# Shaping an antibody against a DUF1902 protein

A histidine sits in a loop between a sheet and a helix, the only one in a site rich in acidic and hydrophobic residues. That site belongs to the target, a DUF1902 domain-containing protein from Hyphomicrobiales, and the binder is an antibody Fv. Every structure and binding outcome here is computed rather than measured.

Target sequence: MSYVVKVGFDESERRYFVICSDVPGLHIEADSFEEFVEAVQDVAPDLVGAHPEGCRLRFEREVALTG

Starting binder: VH: QVQLVQSGAEVKKPGSSVKVSCKASGGTLSRYPVSWVRQAPGQGLEWMGWIIIKHGLTNYAQKFQGRVIITADESSNTAYMELNSLKSEDTAVYYCAKTGYGNSGPPSNNDPEYKIIWGQGTMVTVSS VL: DIVLTQTPLSLPVSLGDQASISCRSSQSLLDYYGNSLLHWYLQKPGQSPKLLIYKASNRASGVPDRFSGSGSGTDFTLKISRVEAEDLGVYFCSQEGERARYTFGAGTKLELK

Computed backbone of the complex, before any changes:
């Protein structure tokens, strides 16, 4: 089972943020993706509560095909 | 039920800094945003930023970027707001609040865990 | 920034009247799940804001059923079916967005005629 976190990037503030997620009440923003993921892993267990062994987080981000 | 208790009133001179504390009791705040909101006398409410206590990550309102520092001490379940370079216009009541109705799930989800809870407020007066 | 426009700014009433307060948002307040992240507060002098209605239409715990909220997206209404003396004060709408970046309406003062 995977908990999906849809990730946005605020270009003006250059921050990652949560668009929506399967983790209820999740609000994490960070300047780097590594810090964002680490923070989500840290708070998500408290937000989801009881969960099956082997659960995973899946981070999804869309970027334009051309830059 | 979680209660937020703030530090006492302060009188400051222009150019100085103030640090207001917000301690949660009767529960944990560590995973939810703790916001700081101020209200100048006779004025409306103005959001300053939030922190996730467990990780220390913040989100600041653009108006206060560079002047406000929001921090936390997870072990004492306490958030702090420091406002630097104070001016007379910073005279206000400063509130902390637990926030987080966003991403709370379907419209039918009325789980009280997502309720907004406010501290009692801290008056900060800036005068010469 | 999302702007919330409240009308009226002052609402004189007699006790027992029905009162209606409007809040209009400059942008849709719907989140991914279809929640309207619009809340209503009452603030009395010297007190912190008290939550009345969350997510447009849900009464907070302990709030009398004479208070009701309606609307979705951009246009919202708070109604008081029968005003009592304890209801006098300033009413604010607020939005938090999906990122919990709050803005507030200017307030509506509910006062006796």

Numbering is sequential along each chain, not by an antibody scheme. Each trial modifies the incumbent, the best design so far, and its substitutions are dropped unless said to carry forward.

## Heavy-chain I52Q/T58R

Is I52Q/T58R predicted to bind less well than the incumbent? Yes, less well. In CDR-H2, Ile52 rests against target Ile28, whereas glutamine meets Val43 instead. Thr58 makes a backbone hydrogen bond to target Arg15, which Arg58 only grazes. A polar group on a hydrophobic patch and a cation near another cation are both plausible costs.

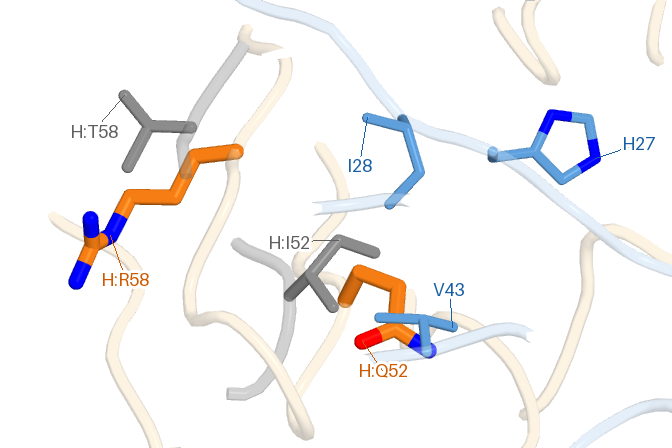
Heavy-chain I52Q/T58R near target His27, Ile28 and Val43, with old side chains gray, new ones orange and target residues blue. The close-ups each come from a single predicted structure, whose polar contacts are dashed; the discussion ignores those that don't recur across predictions.

## Heavy-chain G100L with light-chain Y32F

Is this pair expected to enhance or reduce affinity? It is expected to reduce it. Gly100 in CDR-H3 brushes target His27, and leucine finds no lasting partner. In CDR-L1, Phe32 keeps tyrosine's contact with target Cys20 but lacks the hydroxyl that bonds to Lys6. Light-chain Glu98 also loses its backbone hydrogen bond to His27.

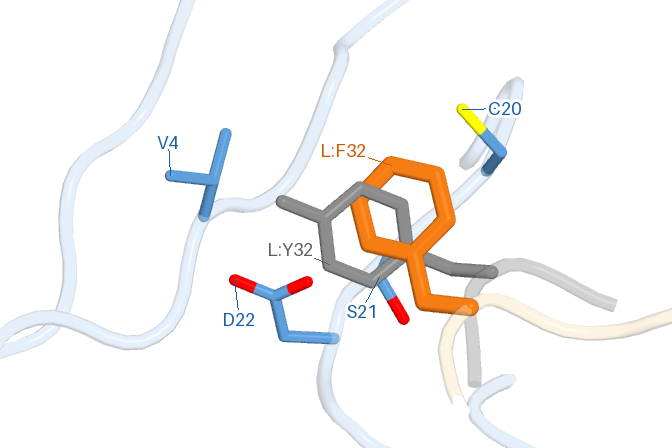
Light-chain Y32F near target Cys20 and Ser21, with the old binder laid onto the new pose.

## Heavy-chain R31H/G102L/S104H with light-chain R99H

Is this set predicted to be beneficial, detrimental or neutral? Strongly detrimental, and no reliable pose emerges. In the incumbent, Arg31 lies against target Asp46 and Leu47, Gly102's backbone bonds to His27, and Ser104 skims Gly25. Light-chain Arg99, in CDR-L3, touches target Phe17 and forms salt bridges with Asp10, Glu13 and Glu29. Histidine, shorter and mostly uncharged, is probably a poor substitute there.

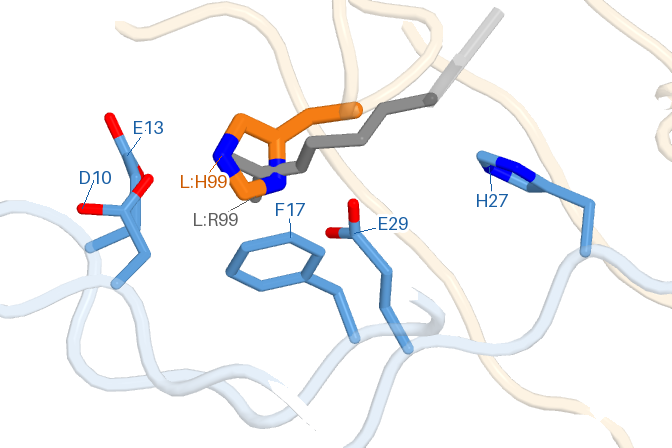
Light-chain R99H among target Asp10, Glu13, Phe17 and Glu29.

## Heavy-chain K54Y with light-chain R99N

Do these substitutions raise, lower or preserve predicted binding? They lower it sharply, leaving the binder's placement uncertain. Lys54 in CDR-H2 normally lies along the target helix, hydrogen-bonding to Asp42's backbone and forming a salt bridge with Asp46. Arg99 serves the other acidic patch. Both replacements are neutral, so lost charge pairing is a likely cause.

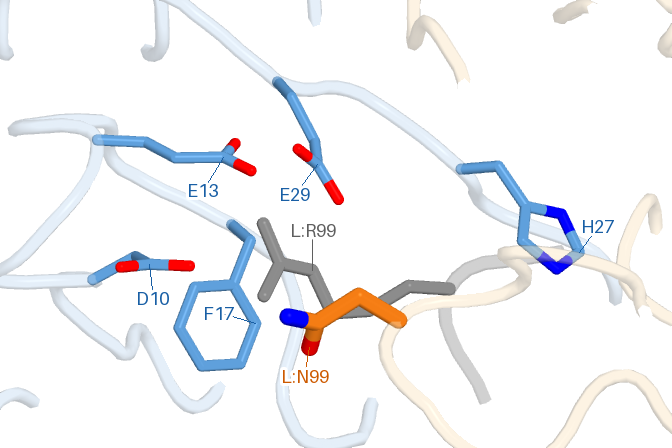
Light-chain R99N near target Asp10, Glu13 and Glu29, with the variant laid onto the earlier pose.

## Heavy-chain S30K/L57F with light-chain Y33H/R99W

What predicted outcome would you anticipate from this combination? A steep decline, without a trustworthy pose. Beforehand, Ser30 grazes target Asp46, Leu57 touches Glu35, and Tyr33 bonds to Ser21's backbone. Tryptophan offers bulk but cannot reproduce Arg99's salt bridges. Each Arg99 replacement so far fares badly, which suggests its charge matters, though none comes alone.

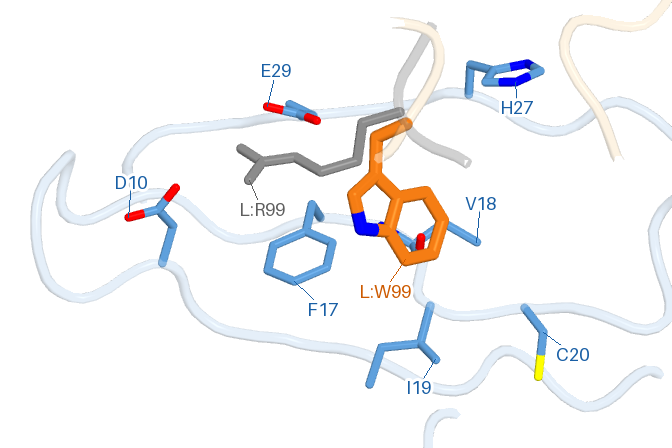
Light-chain R99W near target Asp10, Phe17 and Glu29, with the variant laid onto the earlier pose.

## Heavy-chain N59E with light-chain E98D

Does this pair help or hurt predicted binding? It hurts greatly, and the complex cannot be modelled with confidence. Asn59 in CDR-H2 hydrogen-bonds to target Glu29, so glutamate would bring like charges together. Glu98 bonds to His27 through its backbone, which aspartate could in principle preserve. Repulsion at position 59 is the readier explanation.

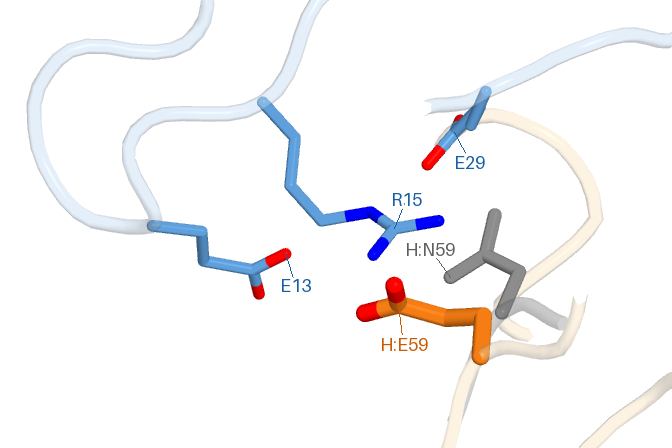
Heavy-chain N59E near target Glu13, Arg15 and Glu29.

## Light-chain A100H/R101V

Is A100H/R101V predicted to bind less well than the incumbent? Yes, far less well. Ala100 in CDR-L3 scarcely reaches target His27, while histidine rests against it and hydrogen-bonds to it. Valine, however, forfeits Arg101's salt bridge with Glu13. Heavy-chain Trp50 loses His27, Lys54 its bridge to Asp46, and Asn59 its bond to Glu29. The wider losses apparently outweigh the local gain.

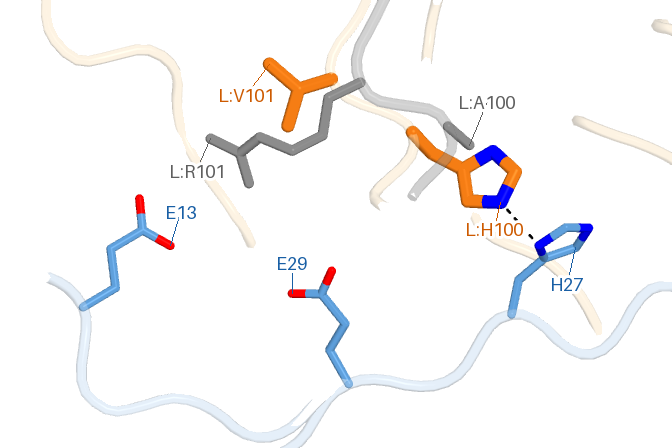
Light-chain A100H/R101V near target Glu13, His27 and Glu29.

## Heavy-chain L57E/Y114W

Is L57E/Y114W expected to enhance or reduce affinity? A reduction is expected. Position 57 trades contact with target Glu35 for a salt bridge to Arg15, but its new carboxylate also abuts Glu29. Trp114 in CDR-H3 only brushes Pro24, where tyrosine sits snugly. Backbone hydrogen bonds to target Gly25 and His27 disappear, perhaps costing more than the new bridge repays.

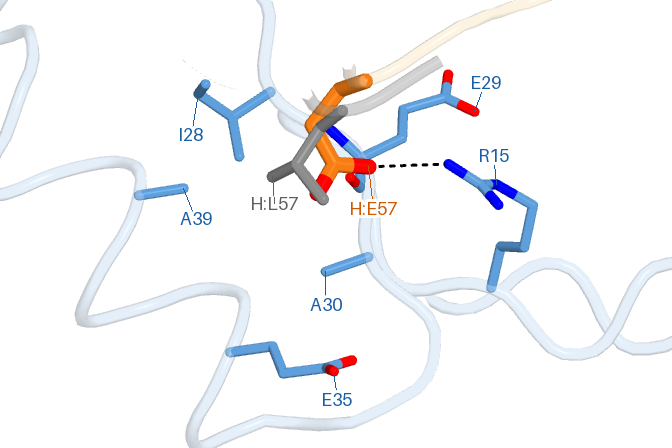
Heavy-chain L57E near target Arg15, Glu29 and Glu35.

## Heavy-chain G105N with light-chain E98P

Is this pair predicted to be beneficial, detrimental or neutral? Beneficial, and both substitutions carry forward. Gly105 in CDR-H3 has no steady partner, whereas asparagine bonds to target Asp22 and pairs backbones with Ser21. Pro98 keeps the backbone bond to His27 while removing a negative charge near an acidic target. Either may contribute, although heavy-chain Gly102 and Asn103 give up their bonds to His27 and Gly25.

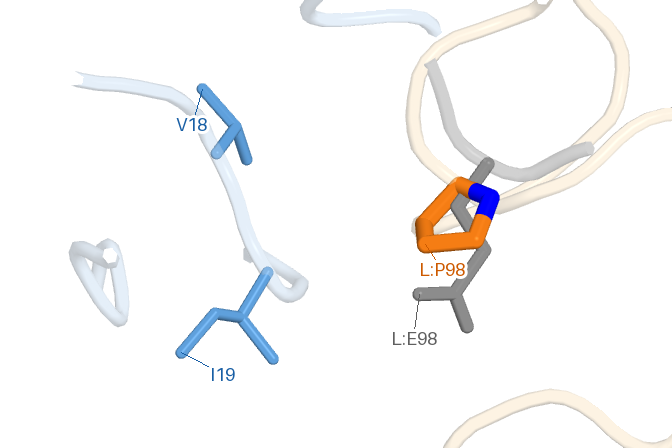
Light-chain E98P beside target Val18 and Ile19.

## Heavy-chain T58I/N103T

Does T58I/N103T raise, lower or preserve predicted binding? It lowers it. Ile58 retains the backbone hydrogen bond to target Arg15. Asn103 in CDR-H3, which now pairs backbones with Ser21, becomes a threonine that simply leans on Cys20. That lost pairing is the clearest suspect, possibly because a branched side chain alters the loop's shape.

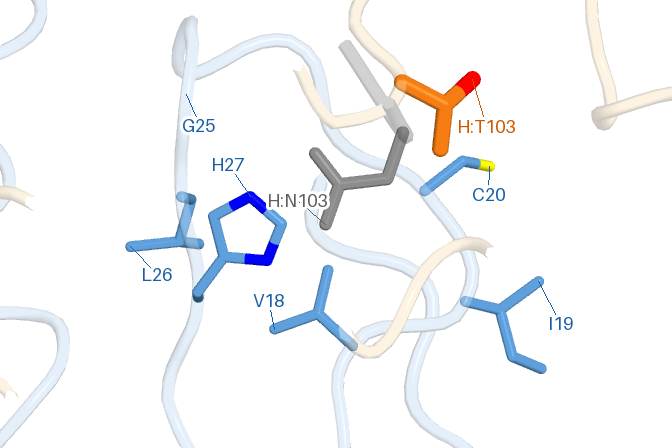
Heavy-chain N103T near target Ile19, Cys20 and His27.

## Heavy-chain H55F/G102R

What predicted outcome would you anticipate from H55F/G102R? A large decline, with the binder shifting position. His55 in CDR-H2 contacts target Ala39 and Asp42; phenylalanine keeps Ala39 but moves toward Ala30 and Glu35. Position 102 goes from skimming His27 to skimming Asp46. Heavy-chain Trp50 loses His27 and Lys54 its close fit against Asp42, suggesting that the added bulk is hard to accommodate.

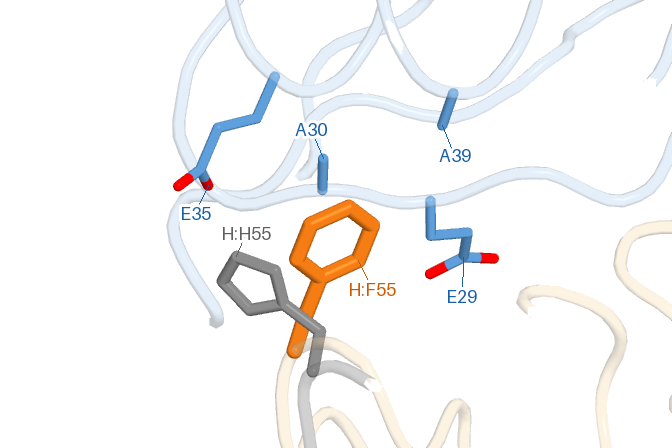
Heavy-chain H55F near target Ala30, Glu35 and Ala39, with the old binder laid onto the new pose.

## Heavy-chain R31W/Y32M/W50I/L57W

Does this set help or hurt predicted binding? It hurts badly, and no dependable pose is found. In the incumbent, CDR-H1 residues Arg31 and Tyr32 together cover target Val43, Asp46 and Leu47, Trp50 spans His27 and Glu29, and Leu57 meets Glu35. Losing a cation and reshaping these surfaces at once may spoil the fit, but the individual effects cannot be separated.

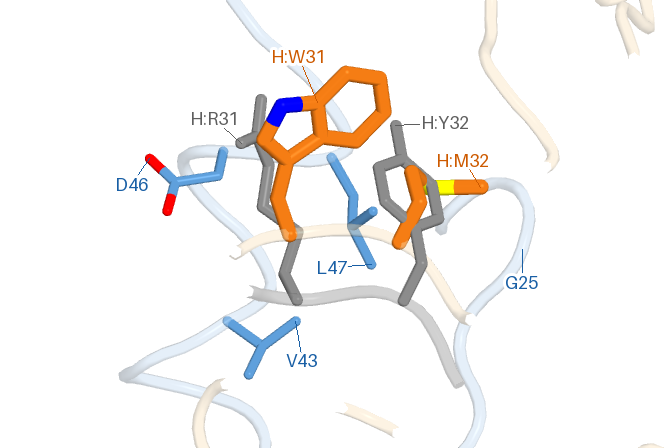
Heavy-chain R31W/Y32M near target Val43, Asp46 and Leu47.

## Heavy-chain I52T/T58V/G102P/Y114H

Is this variant predicted to bind less well than the incumbent? Yes, much less well. Thr52 exchanges isoleucine's packing against target His27 and Ile28 for a hydrogen bond to His27's backbone. Val58 loses the bond to Arg15, Pro102 presses closer to His27, and His114 loses tyrosine's faint touch on Pro24 and Gly25. New polar contacts with Asp42 and Asp46 apparently cannot compensate.

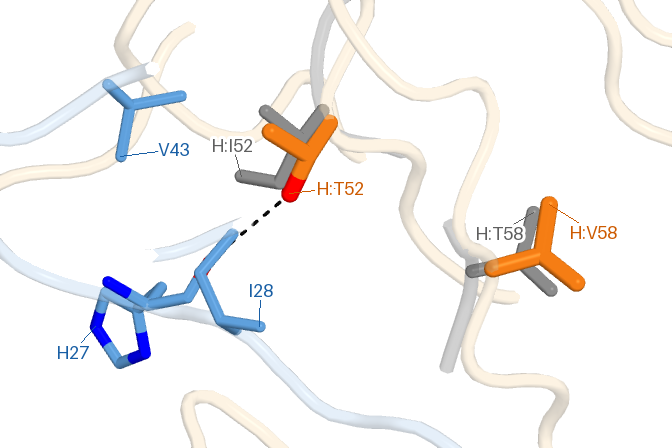
Heavy-chain I52T/T58V near target His27, Ile28 and Val43.

## Heavy-chain L57I/Y101G/S108Y/E113L

Is this set expected to enhance or reduce affinity? It is expected to enhance it, and the whole set carries forward. Ile57 leaves target Glu35 for Ile28 and Glu29. In CDR-H3, Gly101 makes a backbone hydrogen bond to His27, which tyrosine merely grazes. Tyr108 settles against Pro24 more fully than serine, and Leu113 replaces a partnerless glutamate and brushes Pro24. Closer fit and less negative charge may both help.

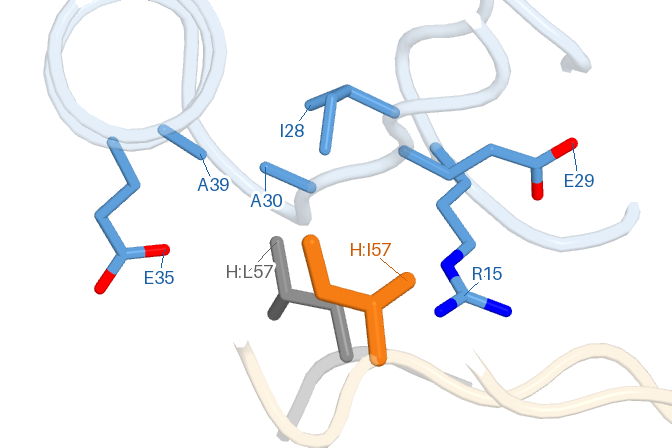
Heavy-chain L57I near target Ile28, Glu29 and Glu35.

## Heavy-chain R31H with light-chain A100L

Is this pair predicted to be beneficial, detrimental or neutral? Detrimental. His31 reduces arginine's salt bridge with target Asp46 to a hydrogen bond and exchanges Leu47 for Val43. Leu100 touches His27, as alanine already does, while heavy-chain Trp50 loses that contact. Trp50 also lets go with histidine at light-chain position 100, hinting that larger residues crowd it.

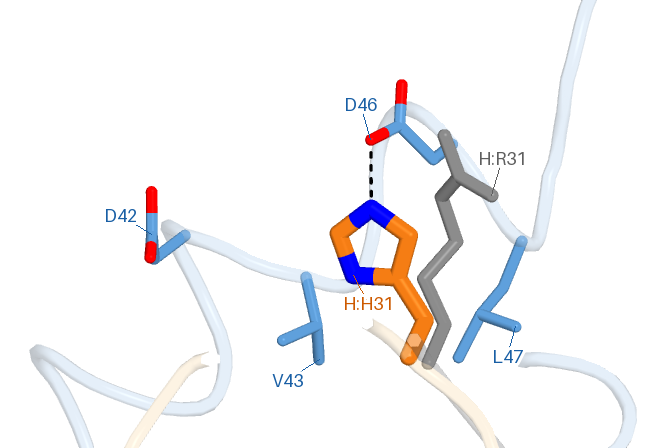
Heavy-chain R31H near target Val43, Asp46 and Leu47.

## Heavy-chain H55L/Y108H

Does H55L/Y108H raise, lower or preserve predicted binding? It raises it, and both substitutions are kept. Leu55 retains target Ala39 and Asp42 and adds Val43, while light-chain Tyr32 regains its bond to Lys6. His108 loses tyrosine's contact with Pro24. Leucine is therefore the likelier contributor, perhaps fitting the helix better than the rings of histidine or phenylalanine.

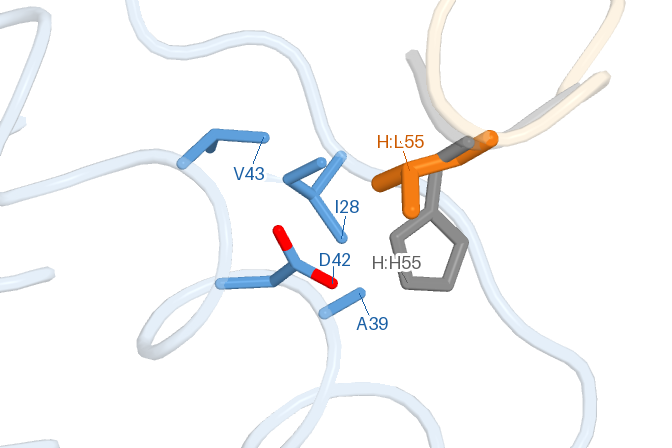
Heavy-chain H55L near target Ala39, Asp42 and Val43.

## What this target wants

The best design carries heavy-chain H55L/L57I/Y101G/G105N/S108H/E113L and light-chain E98P. It is predicted to bind far better than the start, with a confidently modelled interface.

Final binder: VH: QVQLVQSGAEVKKPGSSVKVSCKASGGTLSRYPVSWVRQAPGQGLEWMGWIIIKLGITNYAQKFQGRVIITADESSNTAYMELNSLKSEDTAVYYCAKTGGGNSNPPHNNDPLYKIIWGQGTMVTVSS VL: DIVLTQTPLSLPVSLGDQASISCRSSQSLLDYYGNSLLHWYLQKPGQSPKLLIYKASNRASGVPDRFSGSGSGTDFTLKISRVEAEDLGVYFCSQEGPRARYTFGAGTKLELK

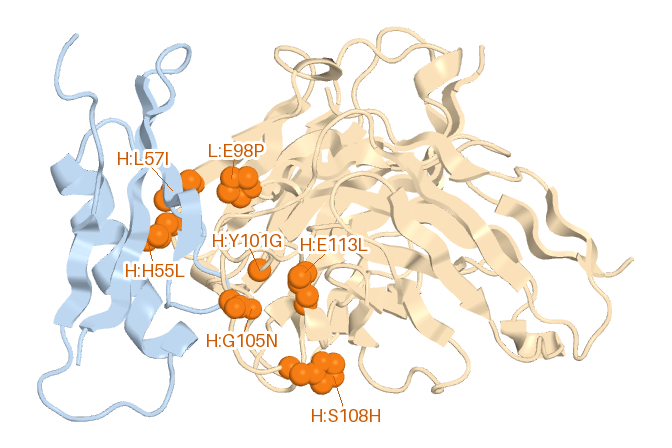
The final complex, with the target pale blue, the binder pale orange and side chains that differ from the start as orange spheres.

Because substitutions always come in groups, single-position preferences remain inferences. The predictions favor long cations at the acidic patches: light-chain Arg99 and Arg101 facing target Asp10, Glu13 and Glu29, and heavy-chain Arg31 and Lys54 facing Asp46 and Asp42.

Around target His27, they favor heavy-chain Pro33 and Trp50 for packing, glycine at heavy-chain 101 and 102, and a small alanine at light-chain 100. Aliphatic side chains suit heavy-chain 52, 55 and 57, near target Ile28, Ala39 and Val43. Heavy-chain Thr58, Asn59 and Asn103 supply hydrogen bonds to Arg15, Glu29 and Ser21, while light-chain Tyr32 and Tyr33 bond to Lys6 and Ser21.

The predictions argue against neutralizing those cations, placing acids beside Glu29, making heavy-chain 52 polar, or crowding His27, even when a new contact appears in exchange.